# Mutational analysis of a nanobody designed against ArdA

The target is antirestriction protein ArdA: MEVRIYVANLAKYNEGKLVGKWLTLPLRSEELEERLKQILGEDEEYAIHDYEAPFSINEYDDVFAINEAAAVLARYDSRVVIALCECVDNVEEVVRLLESGDYSVYFDVDNLCDVAAEMIDEGCFGSVPSSLVYYIDYESIARDLKMDGWHMNYELRVAVRRHS

The starting nanobody, numbered sequentially along its chain: QLQLVESGGGLVQAGGSLRLSCTASGRPFLAGWFRQGPGKEREFVARIIWRADSAYYADSVKGRFTISRDNAKNTLYLQMNSLKSEDTAVYYCAAISPPRDYDDDPYDSWGKGTRVTVSS

Folding the sequences together gives this model.
């Protein structure tokens, strides 16, 4: 999982000049400090003028805080990270969920009906007699899963649900 | 590179207003307006950092012109108020695509321009 930010020299920007660089995070703290110094020279202020990341980044966010979050996110499956970021608009909370394991995930599913089928196979709803399998209303279960907080990423074929 | 299409130019009386539009084929990193008056070199008018919504203006247009953008439509605007005969020019939309690691401001995408004529 890569987080990319464009870090601009604000003093130069206010003079009408475009001085800045794209940084790929995470970096070691010493390397990030060196990269910022190269961008800023003798100037002190920077801004984030663009980014590519699964979470929102604000113009005046602390690049070291973003770097720390990126380092944590890089340790987890990118499908889970992206899906959680889609339903939790707070990267600090996504980090908390990942580190605590307070989420559920199903991989290689195309929709919540697939999730319902896997949950039935796992016994999440108790035993289902084989004579009744044809009558299962997967669409109704999928609708309930969505109402219960399940989120589907169709491109990545992954479903996640945060715990409380 | 982005495809950029300007519109909104025309003839207007001094003191009047016009609004220029520029539709981009994709999201720019930075977009702006330049102009070229009769017998003059192309000059900078205004630019905006797309994601930050942060604008910068040439001194000659500050307070009279406003640059803005619409994310949903990938459209850049220039609202021109209190127009003067000196504002007569072909106005060009320009953009910087999000490329890796550039330290200078080479606009890599340009529109064909739209003519603004301010009659005295």
């Amino acid at each position: 999982m890569e987080v990319r930010i464009y870090v601009a020299n604000l003093a130069k920007y206010n003079e009408g000049k475009l001085v800045g660089k794209w940084l790929t995070l995470p970096l070691r703290s010493e390397e990030l400090e060196e990269r910022l110094k190269q961008i800023l020279g003798e100037d002190e202020e920077y801004a984030i003028h663009d980014y590519e990341a699964p979470f929102s980044i604000n113009e005046y966010d602390d690049v070291f805080a973003i770097n720390e979050a990126a380092a944590v996110l890089a340790r987890y499956d990118s499908r889970v990270v992206i899906a959680l970021c889609e339903c939790v608009d707070n990267v600090e909370e996504v980090v908390r969920l990942l580190e605590s394991g307070d989420y559920s995930v199903y991989f290689d599913v195309d929709n919540l009906c697939d999730v319902a089928a896997e949950m039935i196979d796992e016994g999440c709803f108790g035993s289902v007699p084989s004579s009744l399998v044809y009558y299962i209303d997967y669409e109704s279960i999928a609708r309930d899963l969505k109402m219960d907080g399940w989120h589907m990423n169709y491109e990545l074929r992954v479903a996640v649900r945060r715990h409380s | 590179q982005l495809q950029l299409v300007e519109s909104g130019g025309g003839l207007v009386q001094a003191g009047g207003s016009l609004r220029l539009s520029c539709t981009a084929s994709g999201r720019p990193f930075l977009a702006g307006w330049f102009r070229q008056g009769p017998g003059k070199e192309r000059e900078f008018v205004a630019r905006i950092i797309w994601r930050a919504d942060s604008a910068y203006y040439a001194d000659s247009v500050k307070g009279r012109f406003t640059i803005s953008r619409d994310n949903a439509k990938n459209t850049l605007y220039l609202q021109m108020n209190s127009l003067k005969s000196e504002d007569t020019a072909v106005y060009y939309c320009a953009a910087i695509s999000p490329p890796r690691d550039y330290d200078d401001d080479p606009y890599d995408s340009w529109g064909k321009g739209t003519r603004v004529t301010v009659s005295s």

All structures and binding outcomes reported here come from computation, not measurement.

## Candidate 1

The aspartate 105 to asparagine variant is predicted to bind as well as the starting design, which serves as the reference. Both side chains, in the binder's CDR3 loop, only graze target Leu18, so the charge appears to matter little. The mutation is not kept.

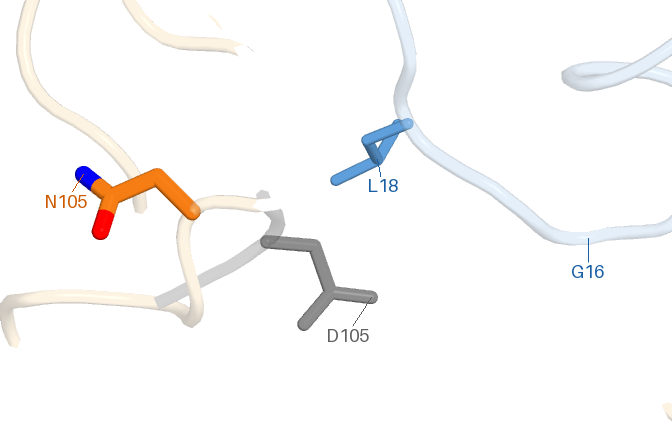
Aspartate 105 to asparagine, with the old side chain gray, the new one orange, and target Gly16 and Leu18 blue. The close-ups each come from a single predicted structure, whose polar contacts are dashed; a bond that most other predictions lack is treated as absent in the text.

## Candidate 2

Mutating tyrosine 56 to glutamate gives a worse prediction than the reference. The tyrosine, at the end of CDR2, lies against target Gly16, whereas the variant cannot be placed reliably on the target. Glycine leaves its backbone exposed, which plausibly suits a flat ring better than a flexible, charged side chain. The binder keeps Tyr56.

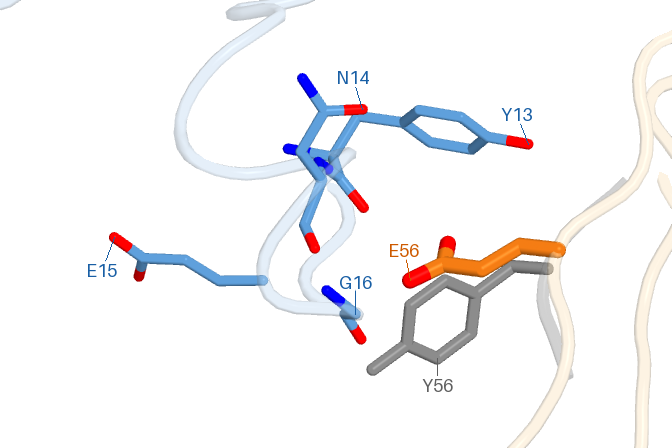
Tyrosine 56 to glutamate, with target Tyr13, Asn14, Glu15 and Gly16.

## Candidate 3

Together, arginine 47 to valine, proline 99 to valine and aspartate 105 to lysine are predicted to destabilize the complex. Binder Arg47, at the start of CDR2, hydrogen bonds to the backbone of target Gly16 and packs against that residue and Leu18. The two CDR3 positions make only glancing contact.

Valine cannot supply that side-chain bond, a likely cause, although the variant's pose is uncertain and no mutation is isolated. The reference stands.

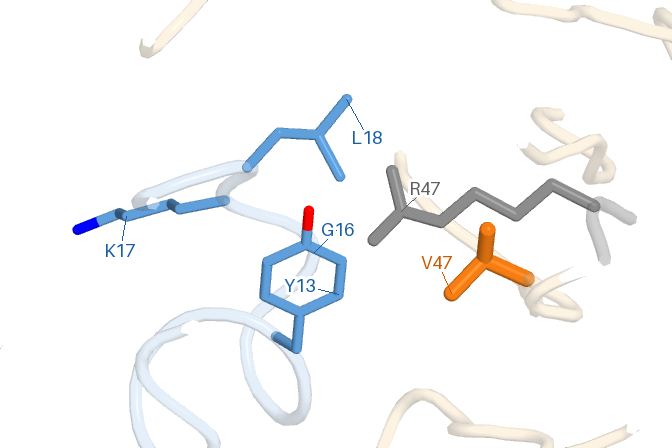
Arginine 47 to valine, with target Tyr13, Gly16, Lys17 and Leu18.

## Candidate 4

With proline 99 to tryptophan and tyrosine 102 to valine, predicted binding improves over the reference. In CDR3, Pro99 only brushes target Trp22, while the broad indole that replaces it spans target Arg4, Trp22, Tyr51 and Glu52. Binder Val102 settles against target Tyr6 and Leu18, where the tyrosine merely skims Tyr6 and Gly20.

Closer packing at either position could explain the gain. This candidate becomes the reference.

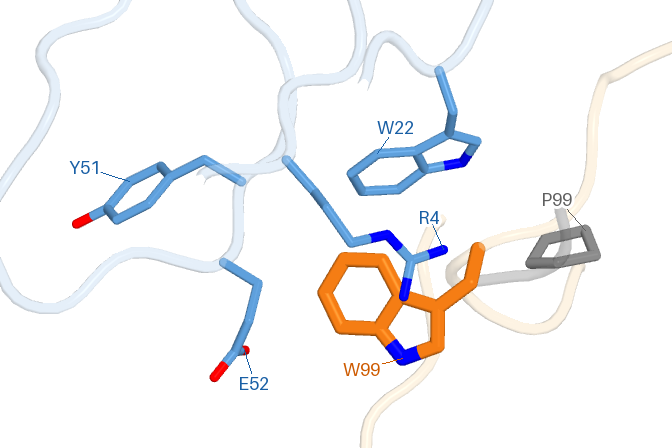
Proline 99 to tryptophan, with target Arg4, Trp22, Tyr51 and Glu52.

## Candidate 5

The variant combining isoleucine 49 to phenylalanine, serine 54 to isoleucine and tryptophan 99 to proline is modelled as an equivalent binder to the reference. In CDR2, Phe49 adds packing with target Tyr6 and Leu18, and Ile54 trades a side-chain hydrogen bond to target Tyr13 for contact with His49 and Glu59.

Binder Pro99 retains only target Trp22, and binder Arg27 loses its salt bridge to target Asp50. Gains and losses may cancel, and nothing is carried forward.

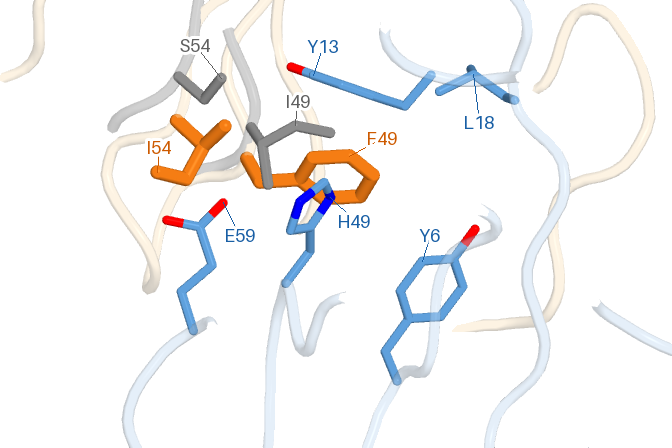
Isoleucine 49 to phenylalanine and serine 54 to isoleucine, with target Tyr6, Tyr13, Leu18, His49 and Glu59.

## Candidate 6

For aspartate 104 to asparagine, the prediction matches the reference. Neither side chain holds a lasting contact with the target from this CDR3 position, so removing the charge presumably has little to act on. The reference is retained.

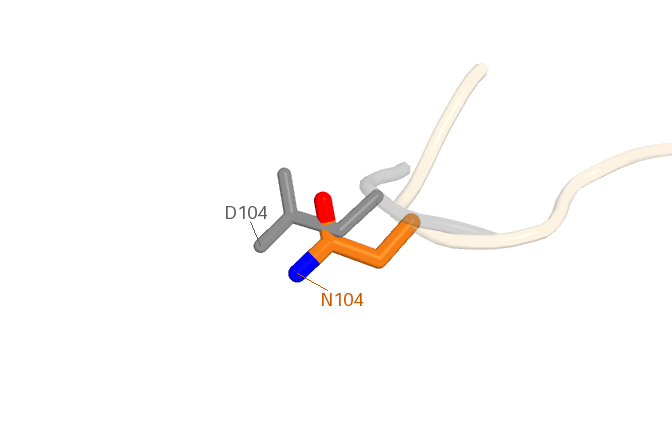
Aspartate 104 to asparagine, with no target residue near enough to show.

## Candidate 7

The computed outcome of arginine 47 to isoleucine, alanine 55 to methionine and proline 106 to methionine is a greatly destabilized complex. In the reference, binder Arg47 bonds to the backbone of target Gly16 and rests on Leu18, while binder Ala55 and Pro106 have little or no contact.

No dependable pose emerges for the variant. As in candidate 3, suspicion falls on the lost arginine, though the methionines may contribute. All three mutations are dropped.

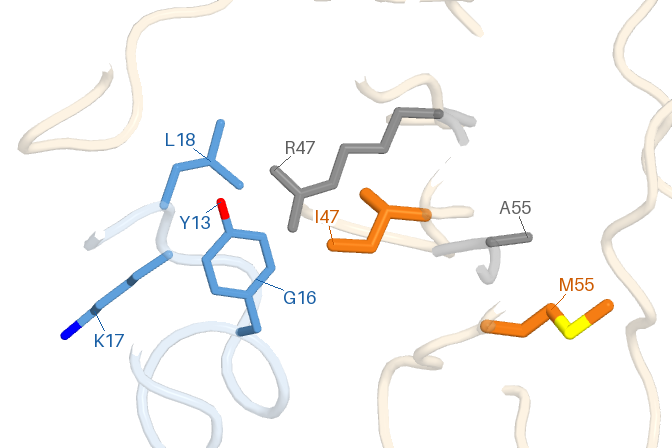
Arginine 47 to isoleucine and alanine 55 to methionine, with target Tyr13, Gly16, Lys17 and Leu18.

## Candidate 8

With tyrosine 56 to serine, isoleucine 96 to glycine and proline 106 to alanine, predicted binding deteriorates. The short serine loses the tyrosine's packing against target Glu15 and Gly16, and binder Phe29 parts from target His49.

This agrees with candidate 2 on the value of the ring, although adding glycine and removing proline could also loosen CDR3. The reference is unchanged.

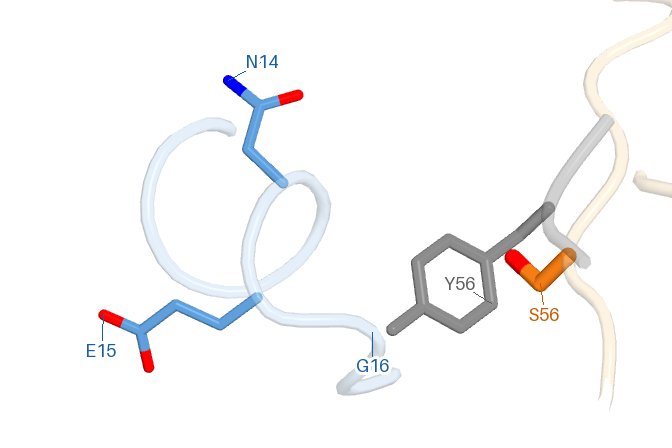
Tyrosine 56 to serine, with target Asn14, Glu15 and Gly16.

## Candidate 9

The alanine 55 to threonine variant, set against the reference, is expected to be an equivalent binder. Either residue sits in CDR2 at the fringe of target Tyr13, and the added hydroxyl and methyl groups find no new partner. The mutation is not adopted.

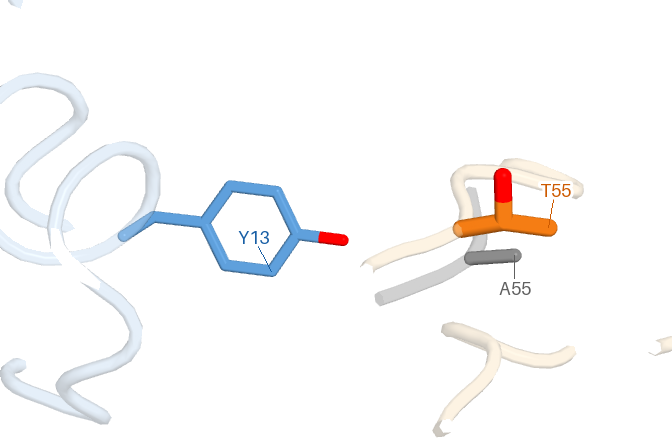
Alanine 55 to threonine, with target Tyr13.

## Candidate 10

Arginine 100 to lysine is computed to be on a par with the reference. Binder Arg100 hydrogen bonds through its backbone to target Trp22, which Lys100 only grazes. The positive charge is conserved and the bond seems dispensable. The arginine stays.

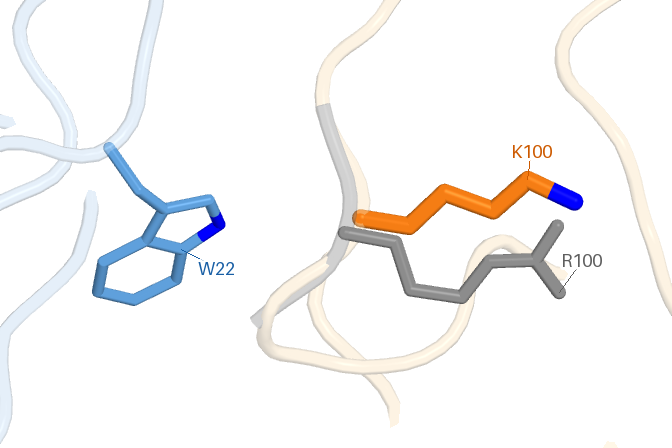
Arginine 100 to lysine, with target Trp22.

## Candidate 11

Proline 98 to valine is predicted to destabilize the complex. The proline hardly touches target Asp50 and the valine has no stable contact, but their CDR3 neighbours shift. Binder Trp99 exchanges target Glu52 for Tyr6 and Leu18, and binder Arg100 loses its bond to target Trp22. In CDR1, Phe29 leaves target His49.

The cost therefore seems indirect, perhaps because the branched valine reshapes the loop. The mutation is discarded.

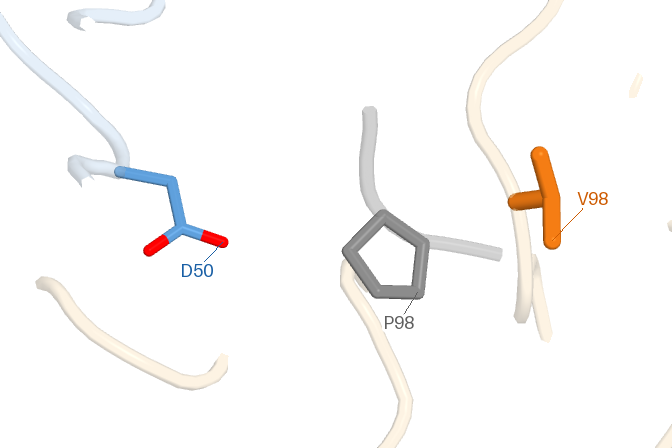
Proline 98 to valine, with target Asp50.

## Candidate 12

With alanine 52 to glutamine, tryptophan 99 to phenylalanine and valine 102 to aspartate, predicted binding holds steady. Binder Gln52 bonds to the backbone of target Ile48 and packs against His49 and Glu59. The smaller ring at position 99 keeps the tryptophan's partners except target Tyr51, while binder Asp102 gives up target Tyr6 and Leu18.

A gain in CDR2 may offset losses in CDR3. The reference stands.

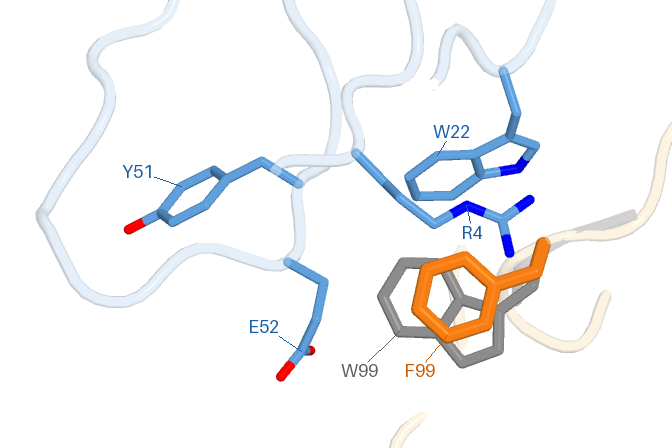
Tryptophan 99 to phenylalanine, with target Arg4, Trp22, Tyr51 and Glu52.

## Candidate 13

The alanine 52 to phenylalanine variant is predicted to be a stronger binder than the reference. The alanine's methyl group scarcely reaches target His49 and Glu59, whereas the ring extends from CDR2 across target Ile48, His49, Tyr51, Asn58 and Glu59. Nearby, binder Ser54 switches a hydrogen bond from target Tyr13 to Glu59, and binder Arg47 gains one to the backbone of target Tyr13.

The ring probably buries surface that alanine leaves uncovered, including the nonpolar parts of polar side chains. This single mutant becomes the reference.

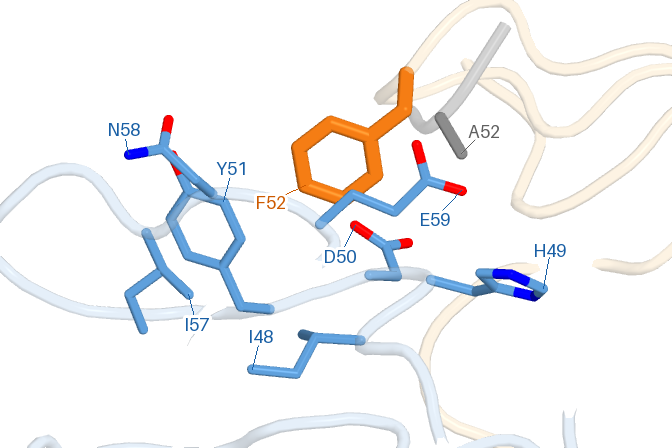
Alanine 52 to phenylalanine, with target Ile48 through Tyr51 and Ile57 through Glu59.

## Candidate 14

Leucine 30 to alanine, tryptophan 99 to alanine and aspartate 104 to asparagine together give a prediction equivalent to the reference. Binder Ala30, in CDR1, no longer reaches target Leu18, and binder Ala99 only brushes target Arg4 and Trp22. Position 104 remains unengaged, and binder Arg47 loses some of its contacts.

The contacts do not explain why these losses are tolerated, but the tryptophan appears not to be essential. None of the mutations is kept.

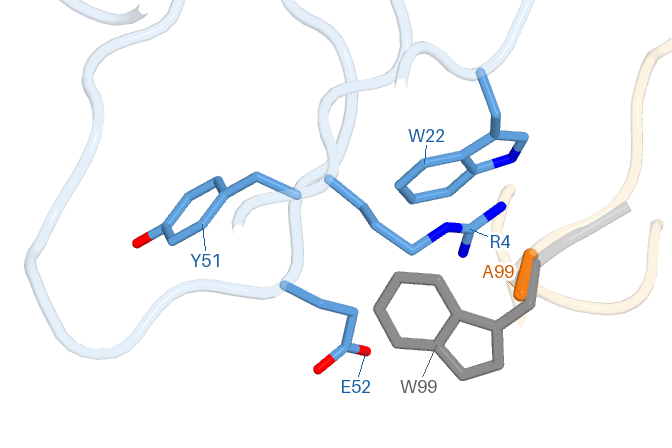
Tryptophan 99 to alanine, with target Arg4, Trp22, Tyr51 and Glu52.

## Candidate 15

The modelled outcome of isoleucine 49 to valine, alanine 55 to threonine and aspartate 104 to asparagine is a more stable complex. Binder Val49 packs against target Tyr13 and His49 just as isoleucine does, binder Thr55 remains marginal, and binder Asn104 has no steady partner. Binder Arg47 and Tyr56 each lose a hydrogen bond to the target backbone.

These contacts leave the gain unexplained, and the mutations at 55 and 104 are each neutral alone on an earlier reference. All three are carried forward.

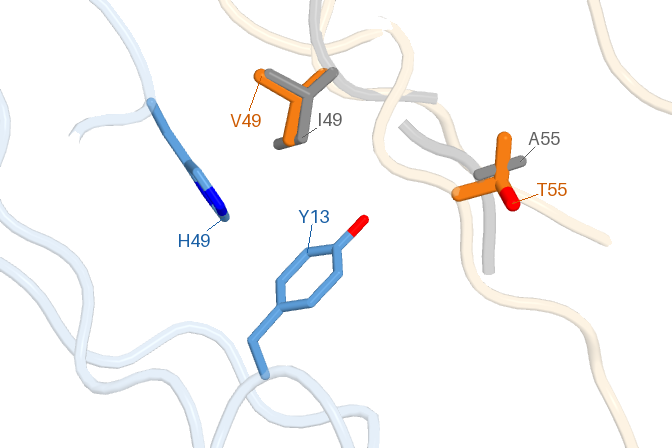
Isoleucine 49 to valine and alanine 55 to threonine, with target Tyr13 and His49.

## Candidate 16

With phenylalanine 52 to asparagine and aspartate 103 to histidine, predicted binding deteriorates sharply. The ring's packing across target Ile48, His49, Tyr51, Ile57, Asn58 and Glu59 gives way to a hydrogen bond with Glu59. Binder position 103 only skims target Lys21 before and after.

Read alongside candidate 13, this points to the lost ring as the main cause, since a polar bond is unlikely to replace so much packing. The reference is retained.

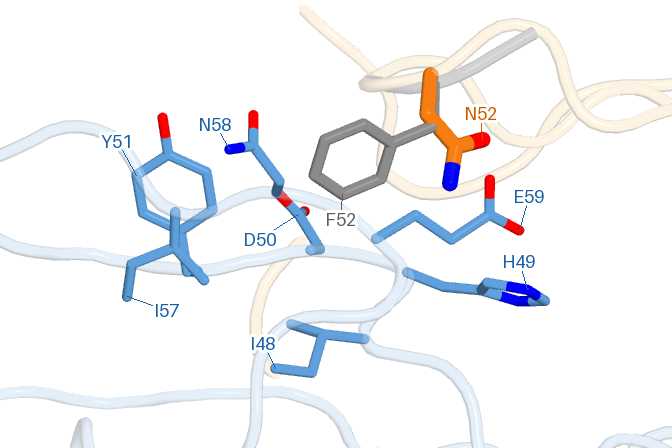
Phenylalanine 52 to asparagine, with target Ile48 through Tyr51 and Ile57 through Glu59.

## Candidate 17

The variant carrying valine 49 to isoleucine, proline 98 to glutamate and tryptophan 99 to alanine is predicted to bind more strongly than the reference. Position 49 keeps the same partners, and position 98 stays out of contact. Binder Ala99 packs against target Tyr6 and Trp22, and its backbone hydrogen bonds to the latter, a bond that binder Arg100 gives up.

Elsewhere, binder Arg47 gains a bond to the backbone of target Lys17, and binder Asp103 and Asn104 meet target Val19 and Lys17, respectively. Removing a rigid proline and a bulky indole may let CDR3 settle along the target, although no single mutation can be credited. All three are kept.

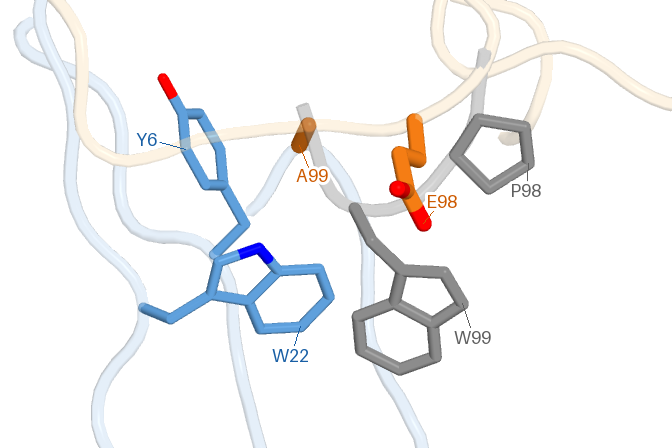
Tryptophan 99 to alanine and proline 98 to glutamate, with target Tyr6 and Trp22 and the old binder superimposed on the new pose.

## Final design

Candidate 17 is the best design overall: QLQLVESGGGLVQAGGSLRLSCTASGRPFLAGWFRQGPGKEREFVARIIWRFDSTYYADSVKGRFTISRDNAKNTLYLQMNSLKSEDTAVYYCAAISEARDVDNDPYDSWGKGTRVTVSS

It differs from the start by Phe52, Thr55, Glu98, Ala99, Val102 and Asn104. Its predicted binding is far better than that of the starting nanobody, and its interface is modelled with confidence.

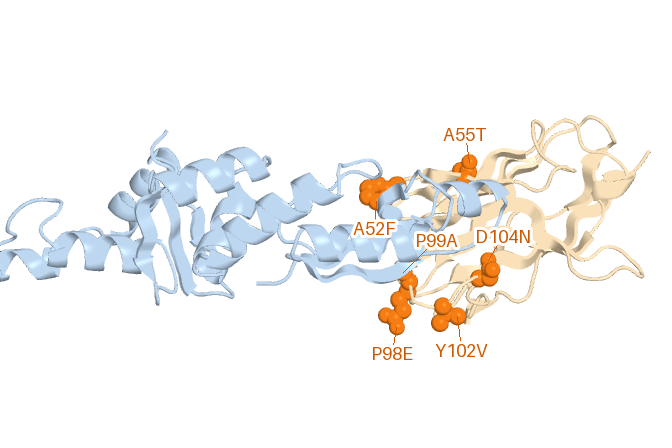
The final complex, with the target pale blue, the binder pale orange and side chains that differ from the start as orange spheres.

## What the predictions favor against ArdA

The clearest preference is for an aromatic ring at binder position 52, covering the target patch around His49, Tyr51 and Ile57 through Glu59. The predictions also favor tyrosine at 56, lying against target Asn14 through Gly16, and arginine at 47, donating hydrogen bonds to the backbone of target Gly16 and Lys17. The evidence for the arginine comes only from combined mutations.

Position 49 accommodates hydrophobic side chains of several sizes against target Tyr13 and His49. Binder Phe29 packs against target Tyr6, His49 and Asp50, and binder Arg51 forms a salt bridge with that aspartate, although neither is tested by mutation.

In CDR3, backbone fit appears to count for more than bulk. Alanine suffices at 99, beside glutamate at 98, in a loop that hydrogen bonds to target Trp22 and Leu18.

The changes to avoid are a small side chain at 52, glutamate or serine at 56, branched aliphatic residues at 47, and valine at 98, at least next to a tryptophan at 99.